The target is a putative bacterial endonuclease, or possibly one domain of it: MNFRCKIGEIDIIGKDKDTLVFYEVKYRSSDYMGSPKEAINTHKIHKICRVSDFYRLINKIDENTKIRFDVISIKGEEIEWIKNAFEYI

The starting binder is a nanobody (VHH): EVQLQASGGGFVQPGGSLRLSCAASGATFGVNIMGWFRQAPGKEREFVSAIISGIGPSHYYADSVKGRFTISRDNSKNTVYLQMNSLRAEDTATYYCAWADGPDYIRSYQYWGQGTQVTVSS

This is the structural model for those sequences.
Amino acid sequence: MNFRCKIGEIDIIGKDKDTLVFYEVKYRSSDYMGSPKEAINTHKIHKICRVSDFYRLINKIDENTKIRFDVISIKGEEIEWIKNAFEYI
Amino acid sequence: EVQLQASGGGFVQPGGSLRLSCAASGATFGVNIMGWFRQAPGKEREFVSAIISGIGPSHYYADSVKGRFTISRDNSKNTVYLQMNSLRAEDTATYYCAWADGPDYIRSYQYWGQGTQVTVSS
């Protein structure tokens, strides 16, 4: 299940060692011609950041916990997993 | 280091159902990607479905199987399932599961199972 709140939702949340990671997942059909590294638009970034704020609040995540935003792009057998795809804003 | 065991294939009549299983051993913690692919004789391997594990898992289906196939995961058994309903002759293929593990920059699935045969015929 995606994490949802009234502001929006995040596709996947997980940990990488001591870092809490928020993932945006992009699925592309095999005939998609765009780049796997295509940037996420600014409106989506703002929504993800605000949902991450809410997640950390309700789960009482320590203020010093490192966070990161990754993008996973899947197109057939091709996978691109971009760490730190965008910064918190 | 991840080993994949695919099973559940068989012979079925059109309109029937099968459930494929892919059990992973040696899997690591964290977010990983499991995919189902299929290949009929003389054809290129094609994507069927994928599931990404984590808090709030995400999944995706090829257009040709949407509404008929359902991917699911049992994290306690580290096993992914593909429920195939309303099977058609064109679904006949060897079905492979594949696994991509960890947050490192990965260009493709790292581990593949041996495959399980699905035959849909009258």

The site consists mostly of target strands, which present the hydrophobic side chains of I12, Y23, V25, I74, I79 and W81, with loop residues such as M1, E77 and K83 around them. The nanobody meets it with all three CDRs and part of its framework. Numbering is sequential along each chain and follows no antibody scheme. Every structure and every change in binding described here is computed, and none has been measured.

## Variant 1: Y105D and Y109T

Together, Y105D and Y109T score far below the starting design, which is the first running best. In CDR3, Y105 rests against target I82, and Y109 against target E77 and I79. The variant cannot be placed reliably on the target. Lost aromatic packing is a plausible cause, though the two edits cannot be separated.

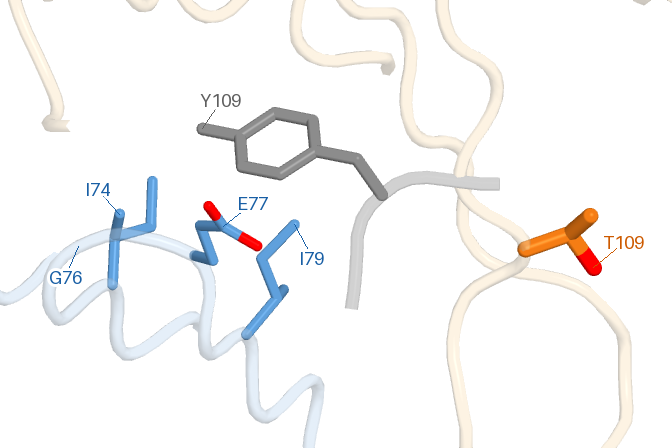
Y109T laid onto the earlier pose near target E77 and I79, with the old side chain gray, the new one orange and target residues blue. In every panel, a dashed line is a polar contact in that particular model; the description keeps to bonds found in a majority of the models.

## Variant 2: G54V

G54V scores below the running best. This CDR2 glycine only grazes target I12 and I13, and the valine version has no trustworthy pose. The loop may need glycine's backbone freedom or lack room for a branched side chain.

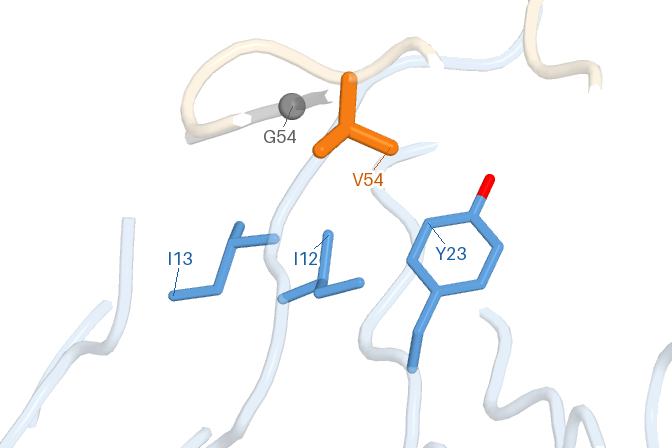
G54V beside target I12, I13 and Y23.

## Variant 3: V31T

With V31T, the design scores level with the running best. In CDR1, V31 lies against target Y23 and W81. Threonine, which has a similar shape, keeps both contacts and hydrogen bonds to Y23, while binder D104 gains a backbone bond with target K83. The extra bonds bring no evident benefit, and the edit is not kept.

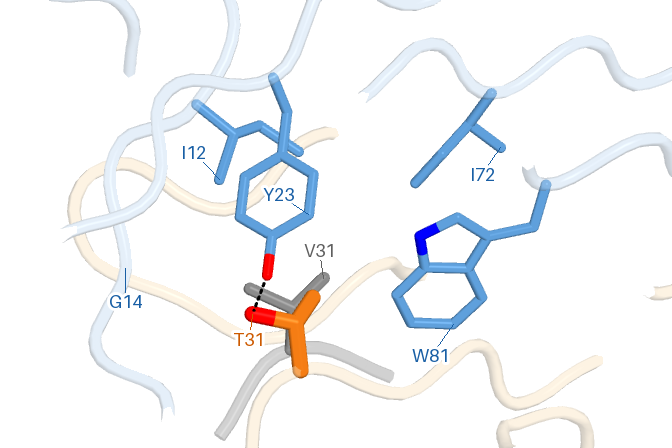
V31T among target I12, Y23 and W81.

## Variant 4: P103T and Y109K

The pair P103T and Y109K scores below the running best. Binder P103 only skims target K83, whereas Y109 sits against target E77 and I79. Lysine could in principle pair with that glutamate, but no dependable pose supports this. Losing either the aromatic ring or proline's rigidity could be responsible.

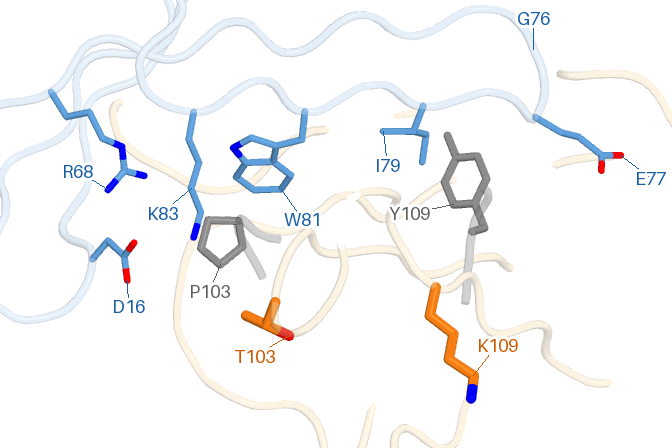
Y109K and P103T laid onto the earlier pose, with target E77, I79, W81 and K83.

## Variant 5: I52R

I52R puts the design far below the running best. The CDR2 isoleucine nestles against target I12, V25 and I74, and with arginine the complex is no longer modelled with confidence. These nonpolar side chains offer a charge no partner, so burying one here is probably costly.

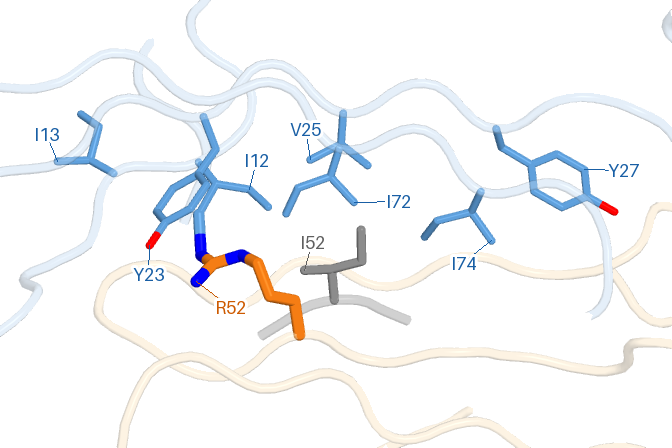
I52R facing target I12, V25 and I74.

## Variant 6: S53N and Y109F

S53N with Y109F scores far below the running best. Binder S53 has only a glancing contact with target I12, and phenylalanine retains the ring that Y109 lays against target E77 and I79. Even so, no reliable pose emerges. The tyrosine hydroxyl or the small size of serine may matter, but the contacts do not settle it.

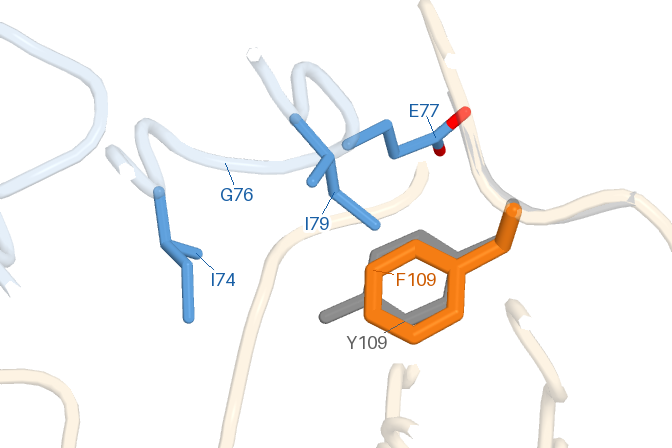
Y109F near target G76, E77 and I79.

## Variant 7: I52V and I106F

Combining I52V and I106F leaves the design about even with the running best. The shorter V52 keeps target I12 but no longer reaches V25 or I74, and binder P57 comes off target M1. In CDR3, F106 is as peripheral as the isoleucine it replaces. A smaller aliphatic residue at 52 seems tolerable in this pairing, but neither edit carries forward.

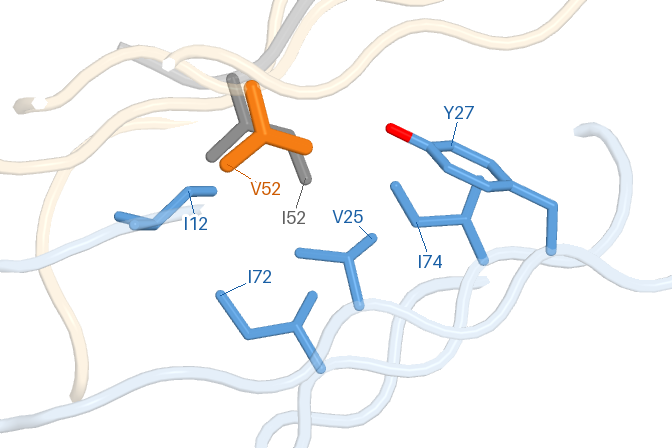
I52V with target I12, V25 and I74.

## Variant 8: P57E

P57E scores far above the starting design and becomes the running best. The CDR2 proline leans on target M1, while glutamate only brushes target M1, N2, D11 and I12. Elsewhere, target I12 gains contact with binder V31 and loses it with S58. These shifts hardly explain so large a gain, and no salt bridge appears. One possibility is that removing proline frees the loop backbone to fit the target better.

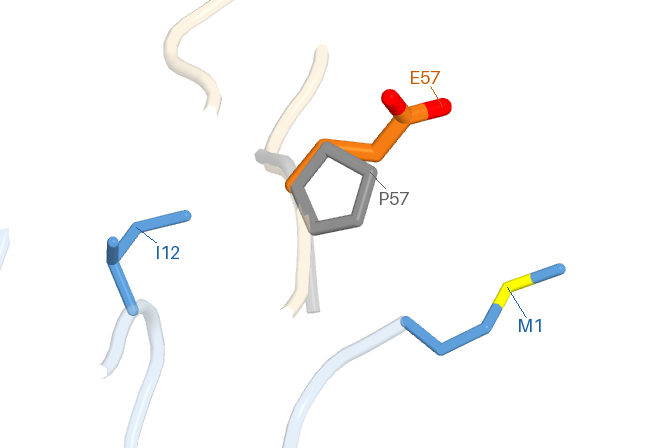
P57E next to target M1 and I12.

## Variant 9: Y109I

Made on top of P57E, Y109I scores far below the running best. The tyrosine covers target E77 and I79, and its replacement leaves no credible pose. Because this edit stands alone, it implicates position 109 directly and suggests that hydrophobicity is not enough there.

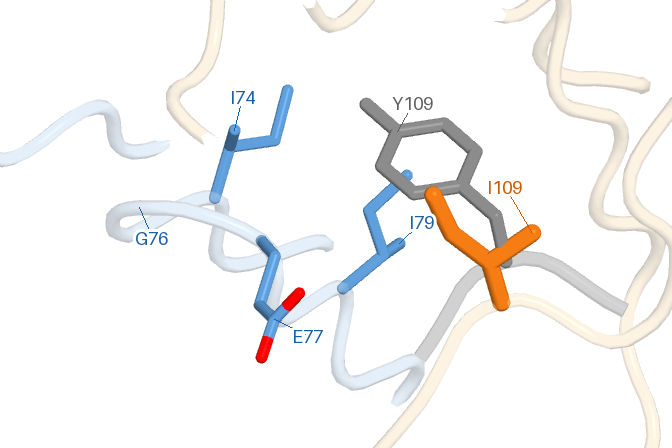
Y109I beside target G76, E77 and I79.

## Variant 10: I106Y

I106Y scores on a par with the running best and is set aside. Binder I106 now contacts target I79 and W81, but tyrosine finds no stable partner. Elsewhere, binder I33, I52 and S58 gain contacts around target Y27 and I74 as framework F47 and Y60 lose some in the same area, so the changes may cancel.

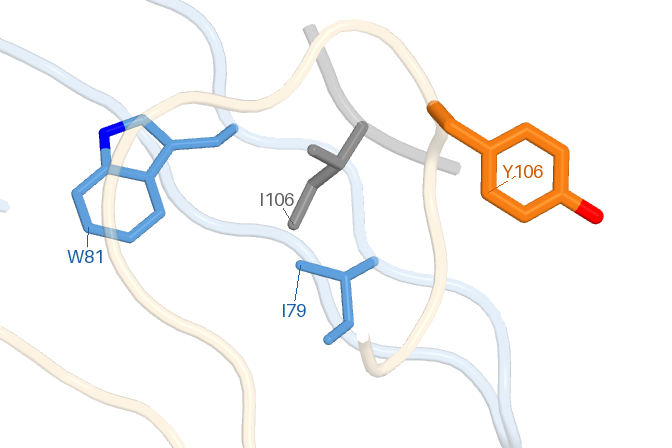
I106Y with target I79 and W81.

## Variant 11: D101E and G102R

D101E plus G102R scores about the same as the running best. Both CDR3 positions just skirt target W81 before and after, which suggests that the longer, charged side chains stay largely in solvent. Neither is kept.

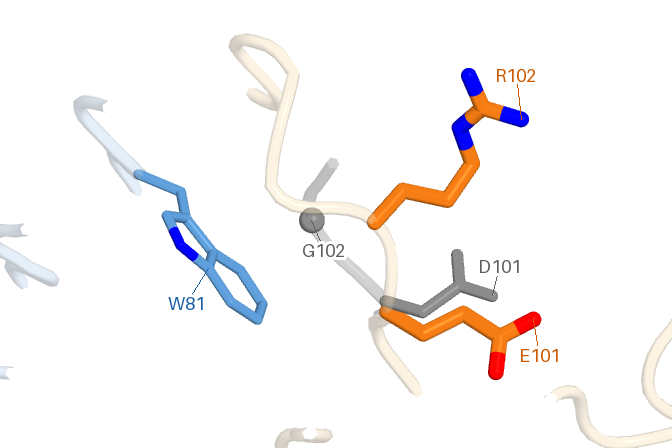
G102R and D101E near target W81.

## Variant 12: S53T and G56T

With S53T and G56T, the design scores above the running best and takes its place, so both edits join P57E. Binder position 53 goes from grazing target I12 to having no consistent contact. Position 56, only loosely engaged as glycine, now rests on target M1 and bonds to the backbone of target I13 through both its own backbone and its hydroxyl.

Its neighbors close in too: I55 meets target G14, E57 makes a backbone bond with target M1, and S58 returns to target I12, although framework Y60 loses target I74. Better pairing of CDR2 with the target strand is a likely reason for the gain. The contacts point to T56, but neither edit is tested alone.

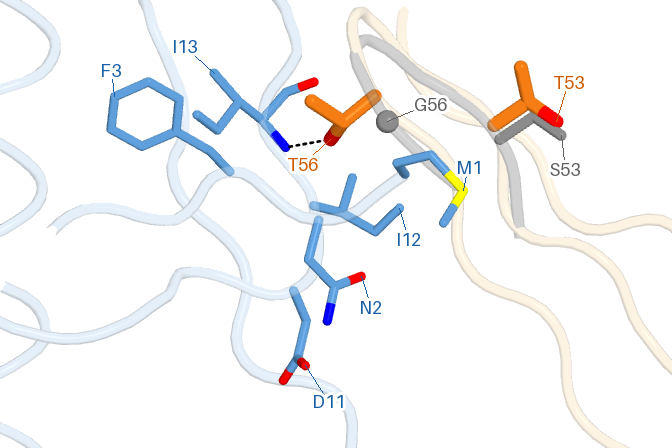
G56T and S53T with target M1, D11, I12 and I13.

## Variant 13: V31I and E57L

V31I and E57L together score below the new running best. Binder I31 still touches target I12, Y23 and W81. L57 keeps the backbone bond with target M1, packs against that residue and adds a bond with target N2. In CDR3, I106 gains target W81 and P103 loses target K83. The contacts do not account for the drop, which could reflect crowding at 31 or the lost charge at 57.

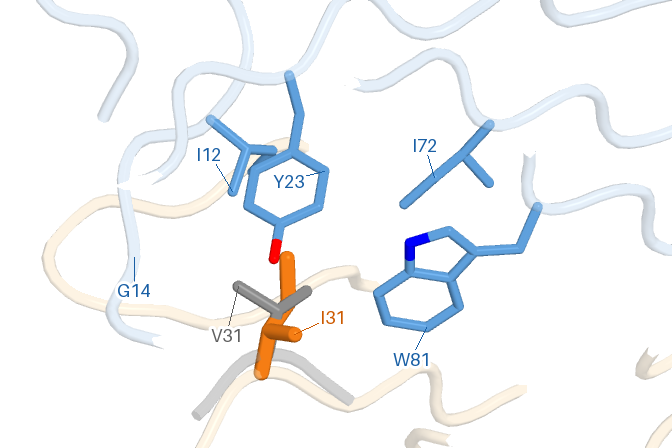
V31I among target I12, Y23 and W81.

## Variant 14: S58F and A100F

The variant carrying S58F and A100F scores far below the running best. Binder S58 hydrogen bonds to target N2 and the backbone of D11, and phenylalanine trades those bonds for packing against target D11, I12 and V25. F100 reaches target I79 and W81, where alanine hardly meets I79. Meanwhile, framework F47, Y60 and Y61 lose contacts with target V25 or Y27. One or both rings may be wedging the framework away.

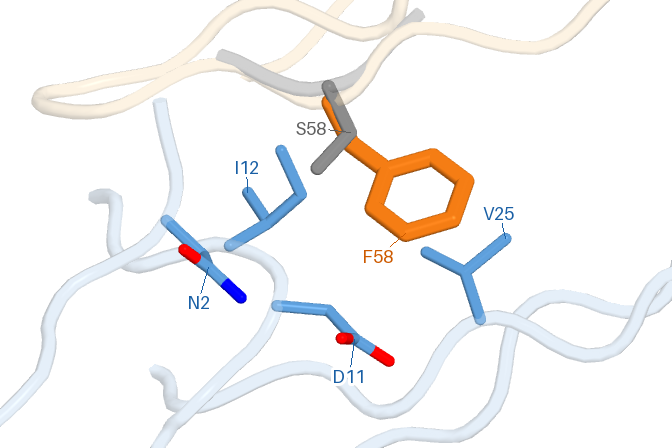
S58F beside target N2, D11, I12 and V25.

## Variant 15: I106F

On its own, I106F scores level with the running best and is not carried forward. The ring adds target W81 to the existing contact with I79, while target I74 passes from binder I52 to Y60. Position 106 seems indifferent among the bulky residues tried.

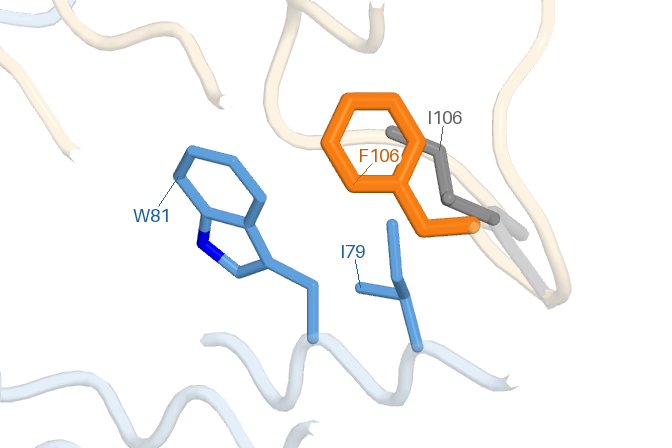
I106F next to target I79 and W81.

## Variant 16: V31Q and I52F

V31Q combined with I52F lands far below the running best. Binder Q31 stays against target Y23 and W81 and hydrogen bonds to Y23 and the K15 backbone, but loses I12. F52 gives up target I74 and extends to Y23 and W81. A partly buried amide, an oversized ring or both may outweigh the new bonds.

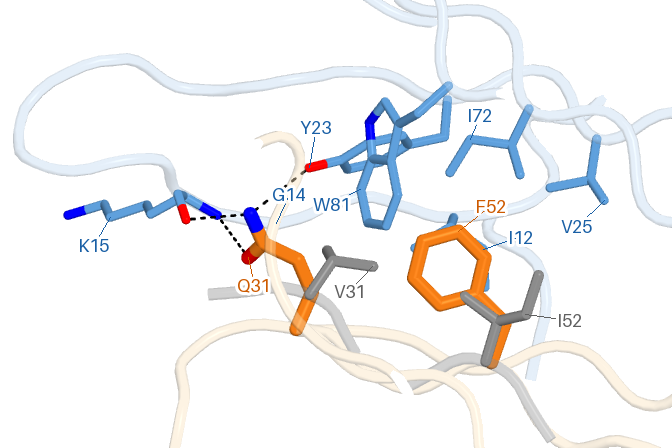
V31Q and I52F with target I12, K15, Y23, V25 and W81.

## Variant 17: T56N and G102M

T56N with G102M scores much the same as the running best, which stays in place. Binder N56 bonds to the backbone of target M1, D11 and I13 and shifts its packing from M1 to I12, so it plausibly does threonine's job in another way. M102 settles onto target W81 as binder P103 leaves it.

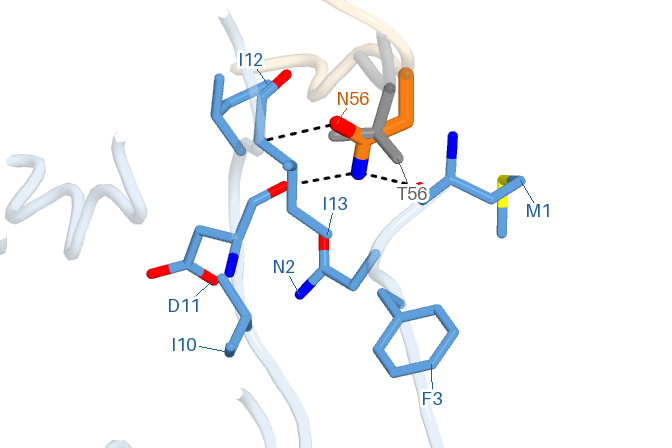
T56N near target M1, D11, I12 and I13.

## Variant 18: V31F and I52K

The edits V31F and I52K score far below the running best. Between them, binder V31 and I52 cover target I12, Y23, V25, I72, I74 and W81, and the variant has no convincing pose. As with I52R, a charge in this patch is a likely problem, though the bulk of F31 may contribute.

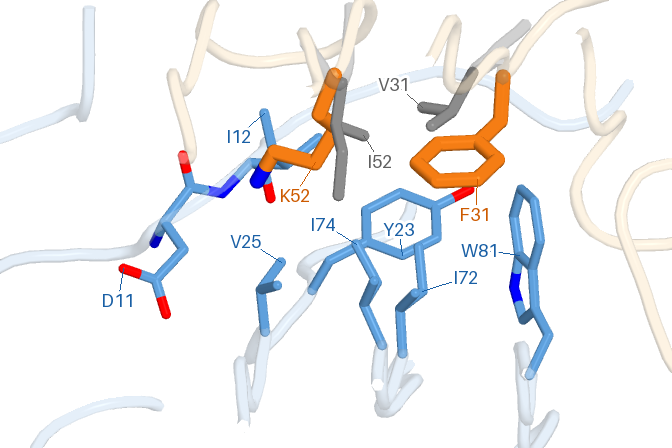
V31F and I52K laid onto the earlier pose, with target I12, Y23, V25, I74 and W81.

## What this target wants

The best design overall carries S53T, G56T and P57E: EVQLQASGGGFVQPGGSLRLSCAASGATFGVNIMGWFRQAPGKEREFVSAIITGITESHYYADSVKGRFTISRDNSKNTVYLQMNSLRAEDTATYYCAWADGPDYIRSYQYWGQGTQVTVSS

It scores far above the start, and its interface is predicted with moderate confidence.

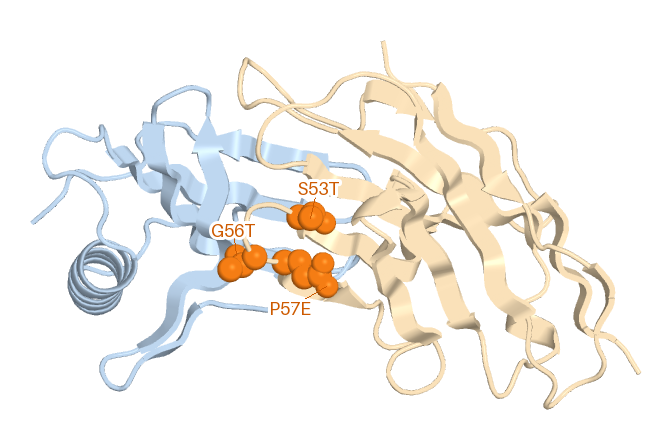
The whole final complex, with the target pale blue, the binder pale orange and the S53T, G56T and P57E side chains as orange spheres.

The predictions favor compact, uncharged side chains over the target's hydrophobic strands: valine or threonine at binder position 31, and isoleucine or perhaps valine at 52. Every variant with added bulk or charge at either position scores lower, though most include a second edit. They also favor tyrosine at 109, against target E77 and I79, since no variant that replaces it keeps pace. Nearby, the salt bridge from binder R45 to target E77 and the backbone bond from R107 to target I79 appear in both the starting and final models, but no edit tests them.

In CDR2, the models prefer a loop that hydrogen bonds to the target backbone around M1 and D11 to I13. That means glycine at 54, a small polar residue such as threonine or asparagine at 56, glutamate in place of proline at 57, and probably serine at 58. Binder positions 101, 102 and 106 accept the replacements tried without gaining from them. Avoid enlarging side chains in the core of the interface just to add contacts, because several such variants gain contacts and still have weaker predicted binding.